Researcher: A lone phenylalanine stands among the strand residues of this site on SecB, the protein-export protein from Commensalibacter.

The target sequence is: MSNKQHEEKTFFLPIIPVKDLVTNIEYIRELNVKIFNTPKVFLKVSPKSDITVTVNVNAQQIEKDYPQFEIIVILNCTSQKQLEDDDEPTSIFEIDLQYGAVVTLPTLKAANIEELLMIHAPELLFPEIRNIILNISRTSNLPSILLQPIDFAELWKEKKSTLKNKD

The starting minibinder, of 74 residues, is: NVEIEEKEVSVEHEGKIYKVPLRFKSKQNPDGTLDWILTWESPPLFPAKLLKYIKEDAFELFREFVEEQERKAQ

This is the structural model for those sequences.
Amino acid sequence: MSNKQHEEKTFFLPIIPVKDLVTNIEYIRELNVKIFNTPKVFLKVSPKSDITVTVNVNAQQIEKDYPQFEIIVILNCTSQKQLEDDDEPTSIFEIDLQYGAVVTLPTLKAANIEELLMIHAPELLFPEIRNIILNISRTSNLPSILLQPIDFAELWKEKKSTLKNKD
Amino acid sequence: NVEIEEKEVSVEHEGKIYKVPLRFKSKQNPDGTLDWILTWESPPLFPAKLLKYIKEDAFELFREFVEEQERKAQ
């Protein structure tokens, strides 16, 4: 009669629709661009296959018990070329970007908060991150740097696995 | 040789001025090539729609710095 409803109450945490995820503020938290050995380096660059990109995502609650979070996408983009006659790789460029956003959710009590912060918010931010990297390449006489798509769901899955093992 | 230039980009919106400090650096290597560094750190928070204008100005200033240093270095 009534017992079933009390037990099922915990199964019904809401899902916040992804379409409701909006950023209040977006900003470049930090940007450092290093370009090495100009202009000679531009004679050595292969434009398409020499770029290494690493990405990490941090989310932090701004105030206790309030559903407002800072999301930071941390991107490092480097290029090096190993010449067969050299002992060390030749550096071409390094870009360090921390791109931040503030999001406010309607509740702290939803089943998908982690996915919103660690997957969907970075996906929302990534077009501007790609635009920033492209603009840097144009300004710096580098070949156009077009970031490949990032699978933020897989990135979060891997990070969760690492955090669980450390505990 | 190391050359350092400090710049600031700003935009006014609804009576408030948002200022973003920038630092440009070049370092000349022994073989005559140049290393370039642009640093953009912790700007004030501002409406997201203004980021487009602030970053366009910042990158234009960086391009001007690069072109001037290349001209000096031949």

Modeller: Every structure and every effect on binding discussed here is computed, not measured.

Researcher: The first step is T33L, in the binder's third strand. What happens?

Modeller: It is predicted to weaken binding. Threonine rests against target N37, T38 and K40, while leucine keeps only N37. The start remains the running best.

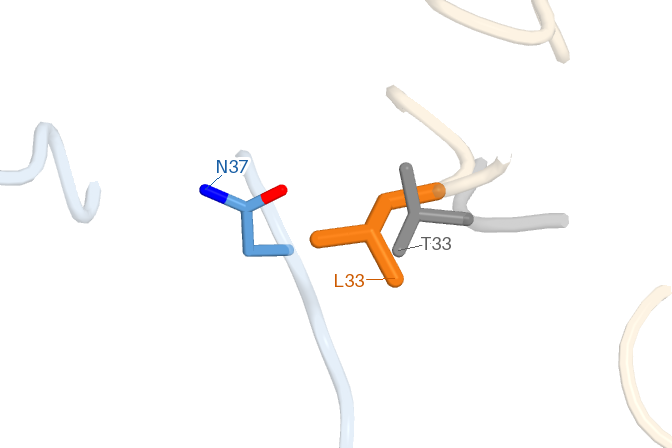
T33L near target N37, with the old binder laid onto the new pose; the old side chain is gray, the new one orange and target residues blue. Here and below, any dashes link polar atoms that lie close in one sampled model; the discussion ignores those that don't recur across predictions.

Researcher: And F59N, in the binder's helix?

Modeller: That ranks far lower. Phenylalanine lies against target L31, N135 and I136, and with asparagine the binder cannot be placed reliably. This largely nonpolar patch probably needs a hydrophobic partner.

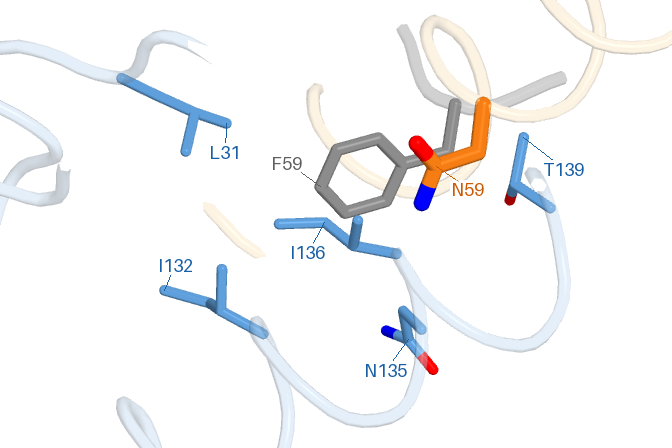
F59N laid onto the earlier design's pose, with target L31, I132, N135, I136 and T139.

Researcher: What about W36N, in the third strand?

Modeller: It is expected to enhance affinity greatly, and becomes the running best. Asparagine gives up tryptophan's packing against target I35 and T38, but keeps the hydrogen bonds to both and adds one to the I35 backbone. Binder F62 now reaches target I35, and binder E70 meets target T38 and P39, perhaps because the smaller residue lets the helix approach.

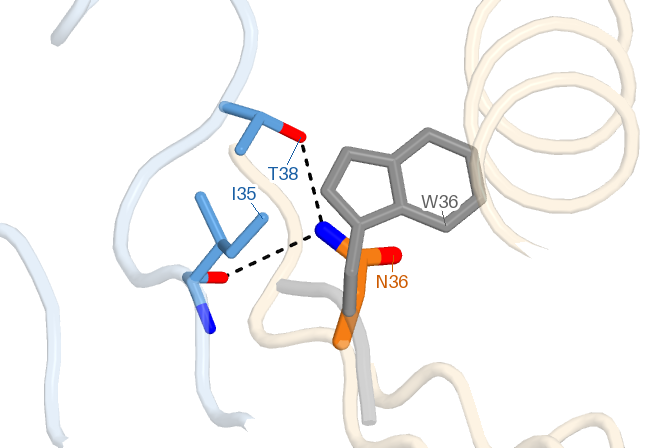
W36N with target I35 and T38.

Researcher: On that background, how does L51V in the helix fare?

Modeller: It is much less likely to bind, by the model. Both side chains touch target I28, so the local contacts don't explain it, though binder N36 loses its added hydrogen bond.

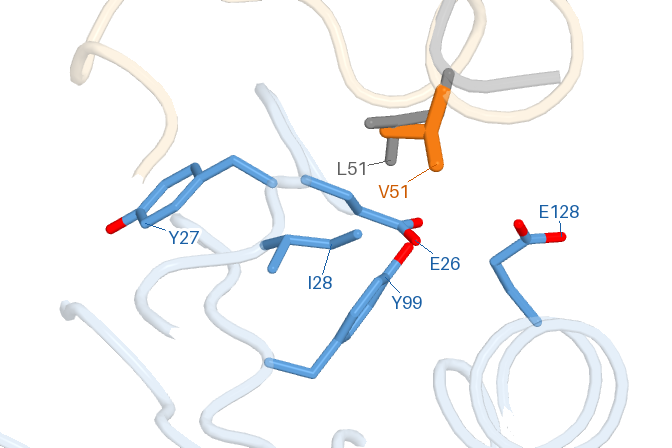
L51V with target E26, Y27, I28, Y99 and E128.

Researcher: What does N36Y do?

Modeller: It is predicted to bind far worse. Tyrosine leans on target I35 but makes none of asparagine's hydrogen bonds, and neighbouring binder L34 and D35 lose bonds too. The ring seems to disturb the strand pairing.

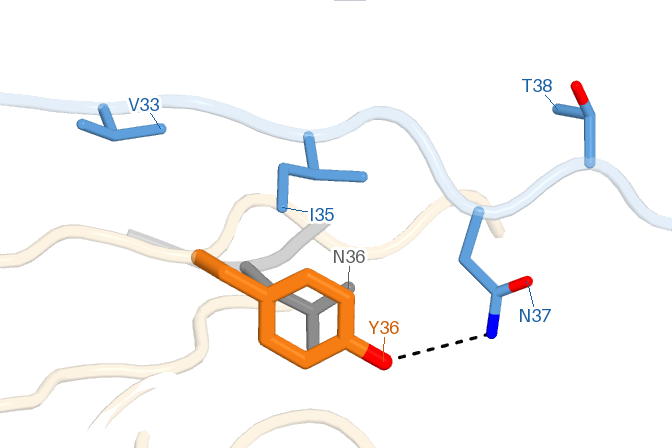
N36Y with target V33, I35, N37 and T38.

Researcher: And W40F, further along that strand?

Modeller: This substitution ranks higher and is carried forward with W36N. Phenylalanine keeps the backbone bond and packing with target L31 but lets go of target I28, which gains a backbone bond to binder F46 and contact with binder A48. The smaller ring may leave the adjoining loop room to settle.

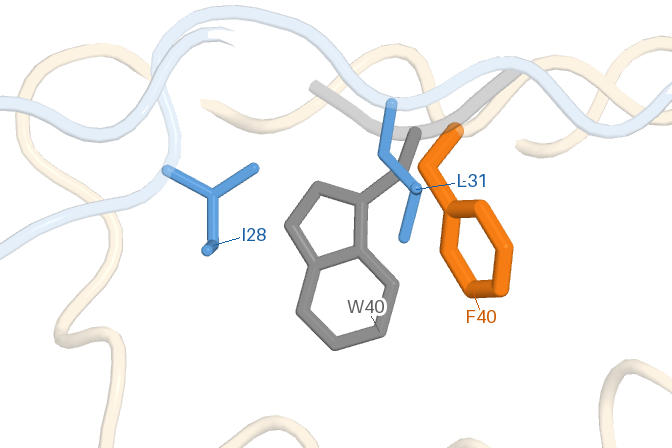
W40F with target I28 and L31.

Researcher: How about T33E?

Modeller: Expected affinity falls sharply. In the running best, threonine hydrogen-bonds to target N37. Glutamate still touches target N37 and K40, but loses that bond and forms no salt bridge with the lysine. Taken with T33L, this suggests a small polar residue fits best.

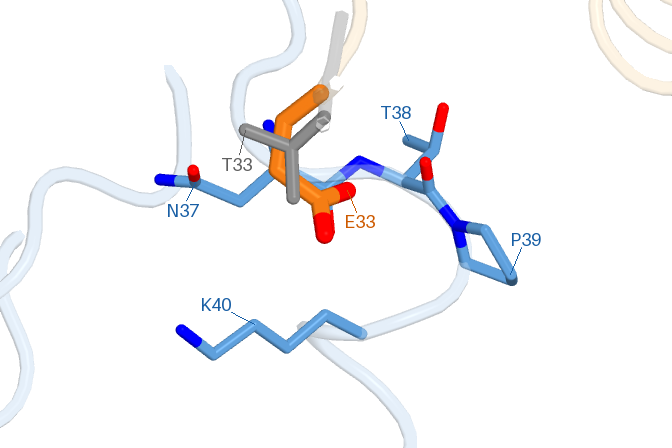
T33E with target N37, T38, P39 and K40.

Researcher: What comes of L51R?

Modeller: It is predicted to weaken binding greatly. Leucine by now sits against target L31 and I132, and arginine trades both for a salt bridge with target E128. Given valine's result, both leucine's length and its nonpolar character probably matter.

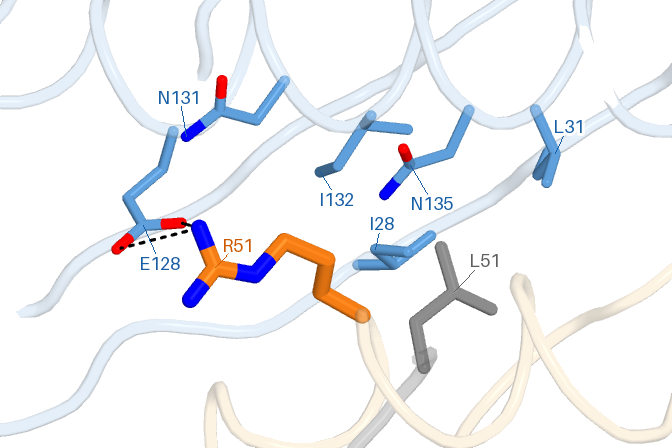
L51R with target I28, L31, E128, N131, I132 and N135.

Researcher: And N36W, now that the binder has F40?

Modeller: That ranks far lower. Tryptophan again covers target I35 and T38, but the extra bond to the I35 backbone goes, as does binder F46's backbone bond to target I28. The added packing apparently cannot compensate.

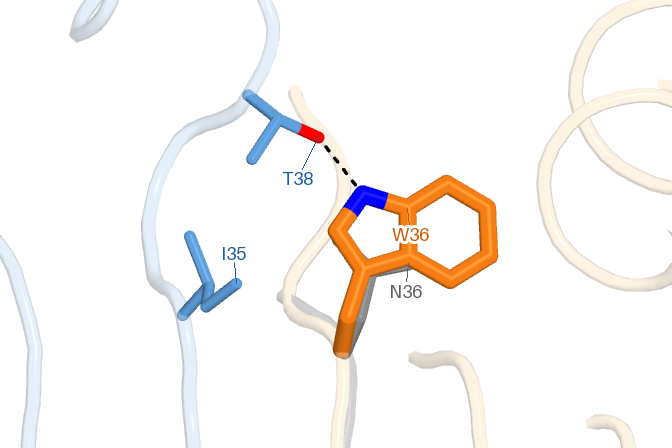
N36W with target I35 and T38.

Researcher: What about F46Y, in the loop before the binder's helix?

Modeller: The model makes it much less likely to bind. Phenylalanine nestles against target I28 and pairs with its backbone, whereas tyrosine only grazes target I25, E26 and Y27. The added hydroxyl may be hard to accommodate there.

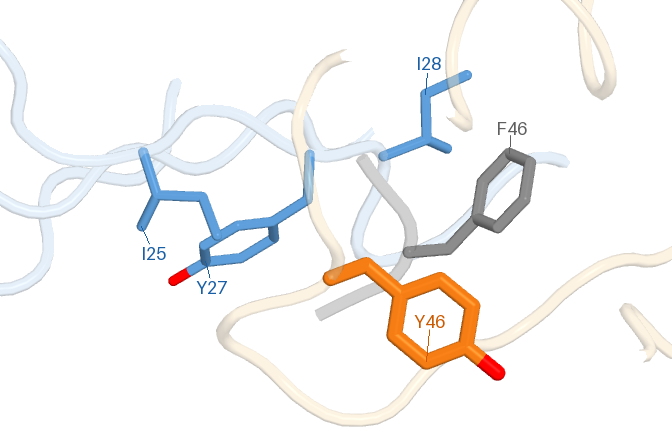
F46Y with target I25, Y27 and I28.

Researcher: How does N36L compare with the running best?

Modeller: It is predicted to bind worse. Leucine keeps the backbone pairing with target I35 and touches target T38, but its side chain cannot hydrogen-bond. Since it is close to asparagine in size, the amide itself seems to matter.

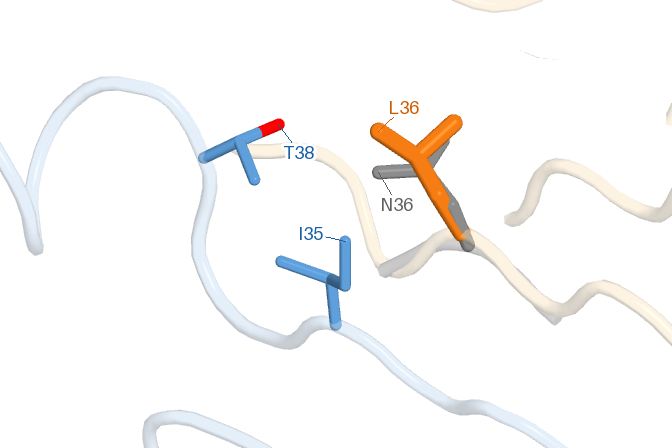
N36L with target I35 and T38.

Researcher: And F46H?

Modeller: A large drop in affinity is expected. Histidine loses the hold on target I28 and finds no lasting contact, while binder A48 loses its backbone bond to target E26. Both replacements are more polar than phenylalanine, which may unsettle the loop.

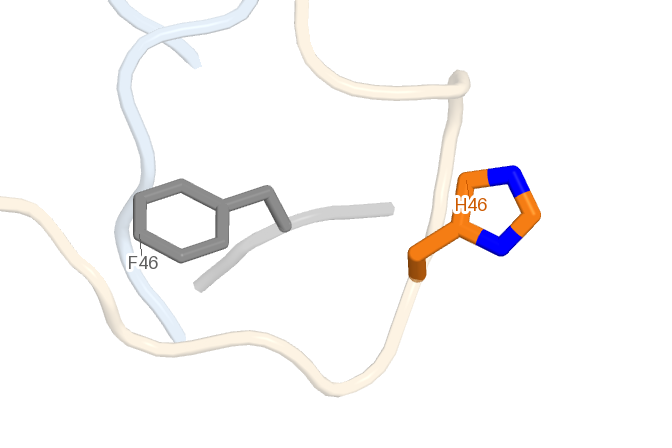
F46H, with the old binder laid onto the new pose and no target residue close enough to draw.

Researcher: What does F62V do in the helix?

Modeller: It ranks much lower. Phenylalanine reaches target I35, but valine makes no persistent contact, presumably because it is too short to span the gap.

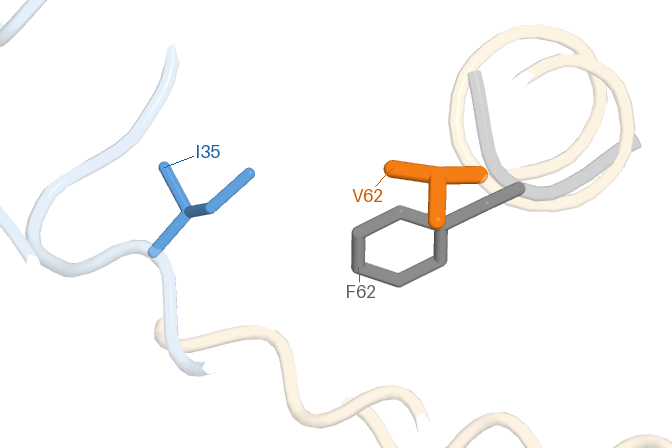
F62V with target I35.

Researcher: And F59K, a turn away?

Modeller: Predicted binding is far weaker. In the running best, the ring lies against target V33, T139 and S140. With lysine, as with asparagine, no dependable bound arrangement emerges, which again points to a need for hydrophobic bulk.

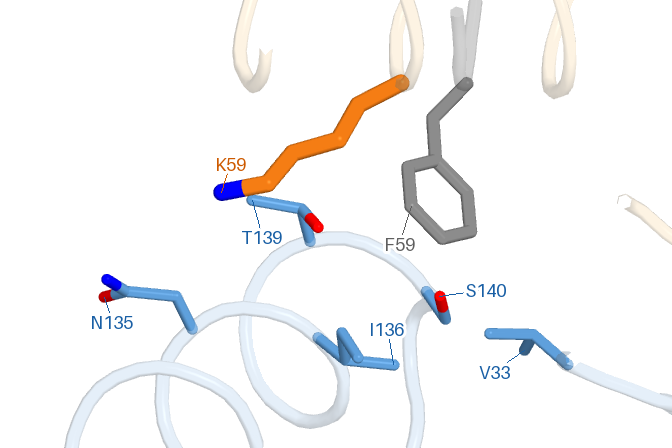
F59K with target V33, N135, I136, T139 and S140.

Researcher: How does the loop substitution P47R fare?

Modeller: It is predicted to bind much worse. Proline only brushes target E26 and Y27. Arginine contacts target Y27 and R29 and forms a salt bridge with the target's own E70, but brings its positive charge close to that of R29. Binder F46 also loses its backbone bond. Repulsion, lost proline rigidity or both could be responsible.

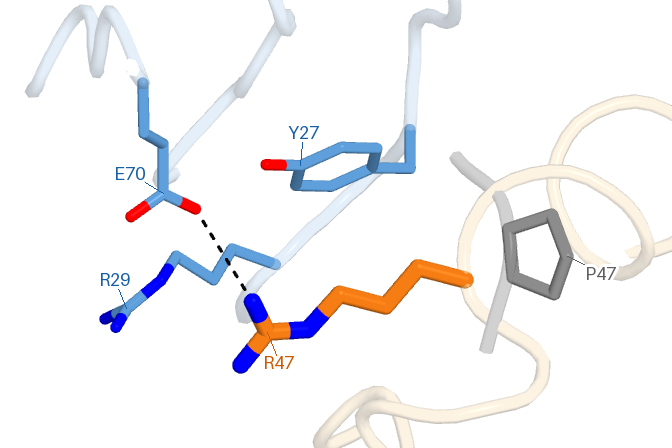
P47R with target Y27, R29 and E70, the old binder laid onto the new pose.

Researcher: What about D35S, in the third strand?

Modeller: That step is expected to reduce affinity greatly. Aspartate lies against target F36, the site's lone phenylalanine, and hydrogen-bonds to the backbone of target N37. Serine merely skims target I35 and F36, probably lacking the reach for either role.

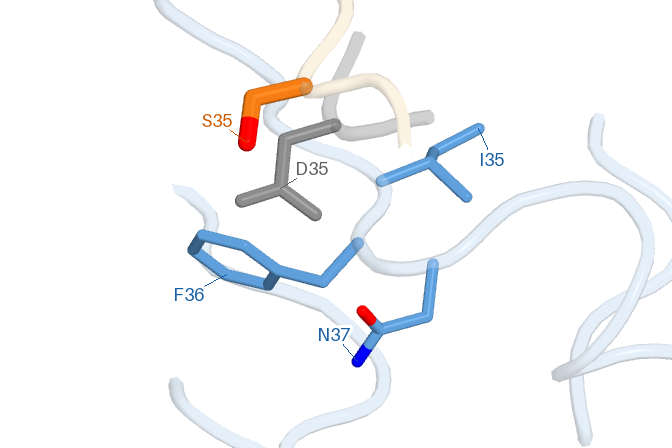
D35S with target I35, F36 and N37.

Researcher: And L38H, on the same strand?

Modeller: It ranks far lower. The backbone bond to target V33 survives, so the residue's own contacts give no explanation. Binder L51 loses target L31 and binder K55 loses target T139, hinting that histidine shifts the helix.

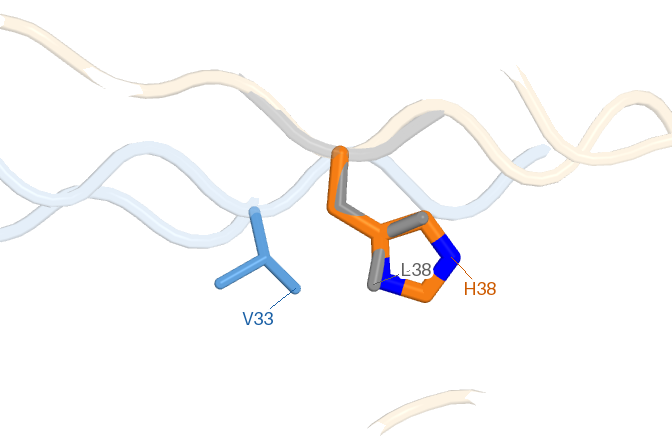
L38H with target V33.

Researcher: What happens with K55L, in the helix?

Modeller: It is predicted to strengthen binding, and is kept. Lysine touches target N135 and hydrogen-bonds to target T139. Leucine gives up that bond, keeps N135 and adds target I136, while binder L51 regains target I28. A nonpolar side chain seems to suit this face of the target's helix better.

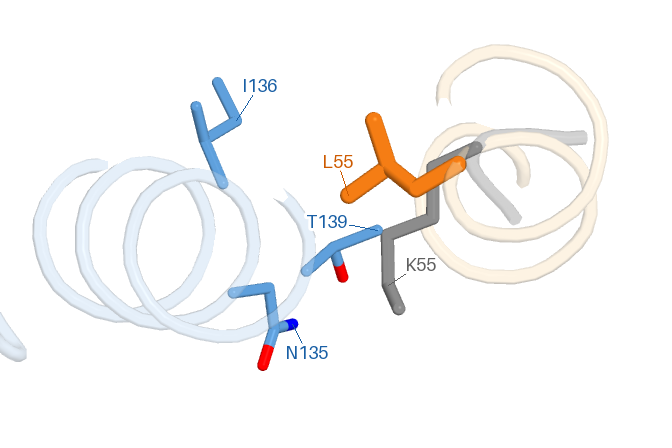
K55L with target N135, I136 and T139.

Researcher: Which design is best overall?

Modeller: The one carrying W36N+W40F+K55L, which ranks far above the start and has a confidently predicted interface.

Its sequence is: NVEIEEKEVSVEHEGKIYKVPLRFKSKQNPDGTLDNILTFESPPLFPAKLLKYILEDAFELFREFVEEQERKAQ

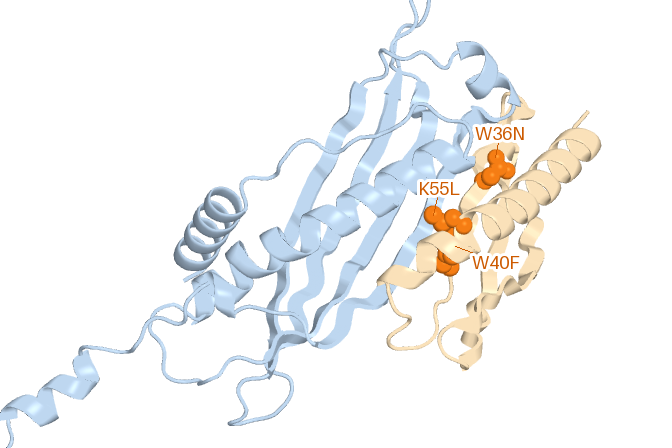
The whole final complex, with the target pale blue, the binder pale orange and the side chains of W36N+W40F+K55L as orange spheres.

Researcher: So what does this target want from a binder?

Modeller: The predictions favor a strand that pairs its backbone, through binder positions 34, 36, 38 and 40, with the target stretch from L31 to T38. One end prefers compact hydrogen-bonding side chains, binder T33, D35 and N36, facing target I35 to K40. Further along, they favor leucine at binder position 38, phenylalanine over tryptophan at 40, and a loop with F46 and P47 that holds target I28. The binder's helix does best with a hydrophobic face of L51, L55, F59 and F62, covering target I28, L31, V33, I35, I132 and I136.

On the binder, the predictions argue against bulky or nonpolar residues at 36, longer ones at 33, shorter ones at 35, 51 and 62, and more polar ones at 38, 46 and 59. They also disfavor arginine at 47 or 51, where a new salt bridge comes at the cost of existing packing and backbone bonds.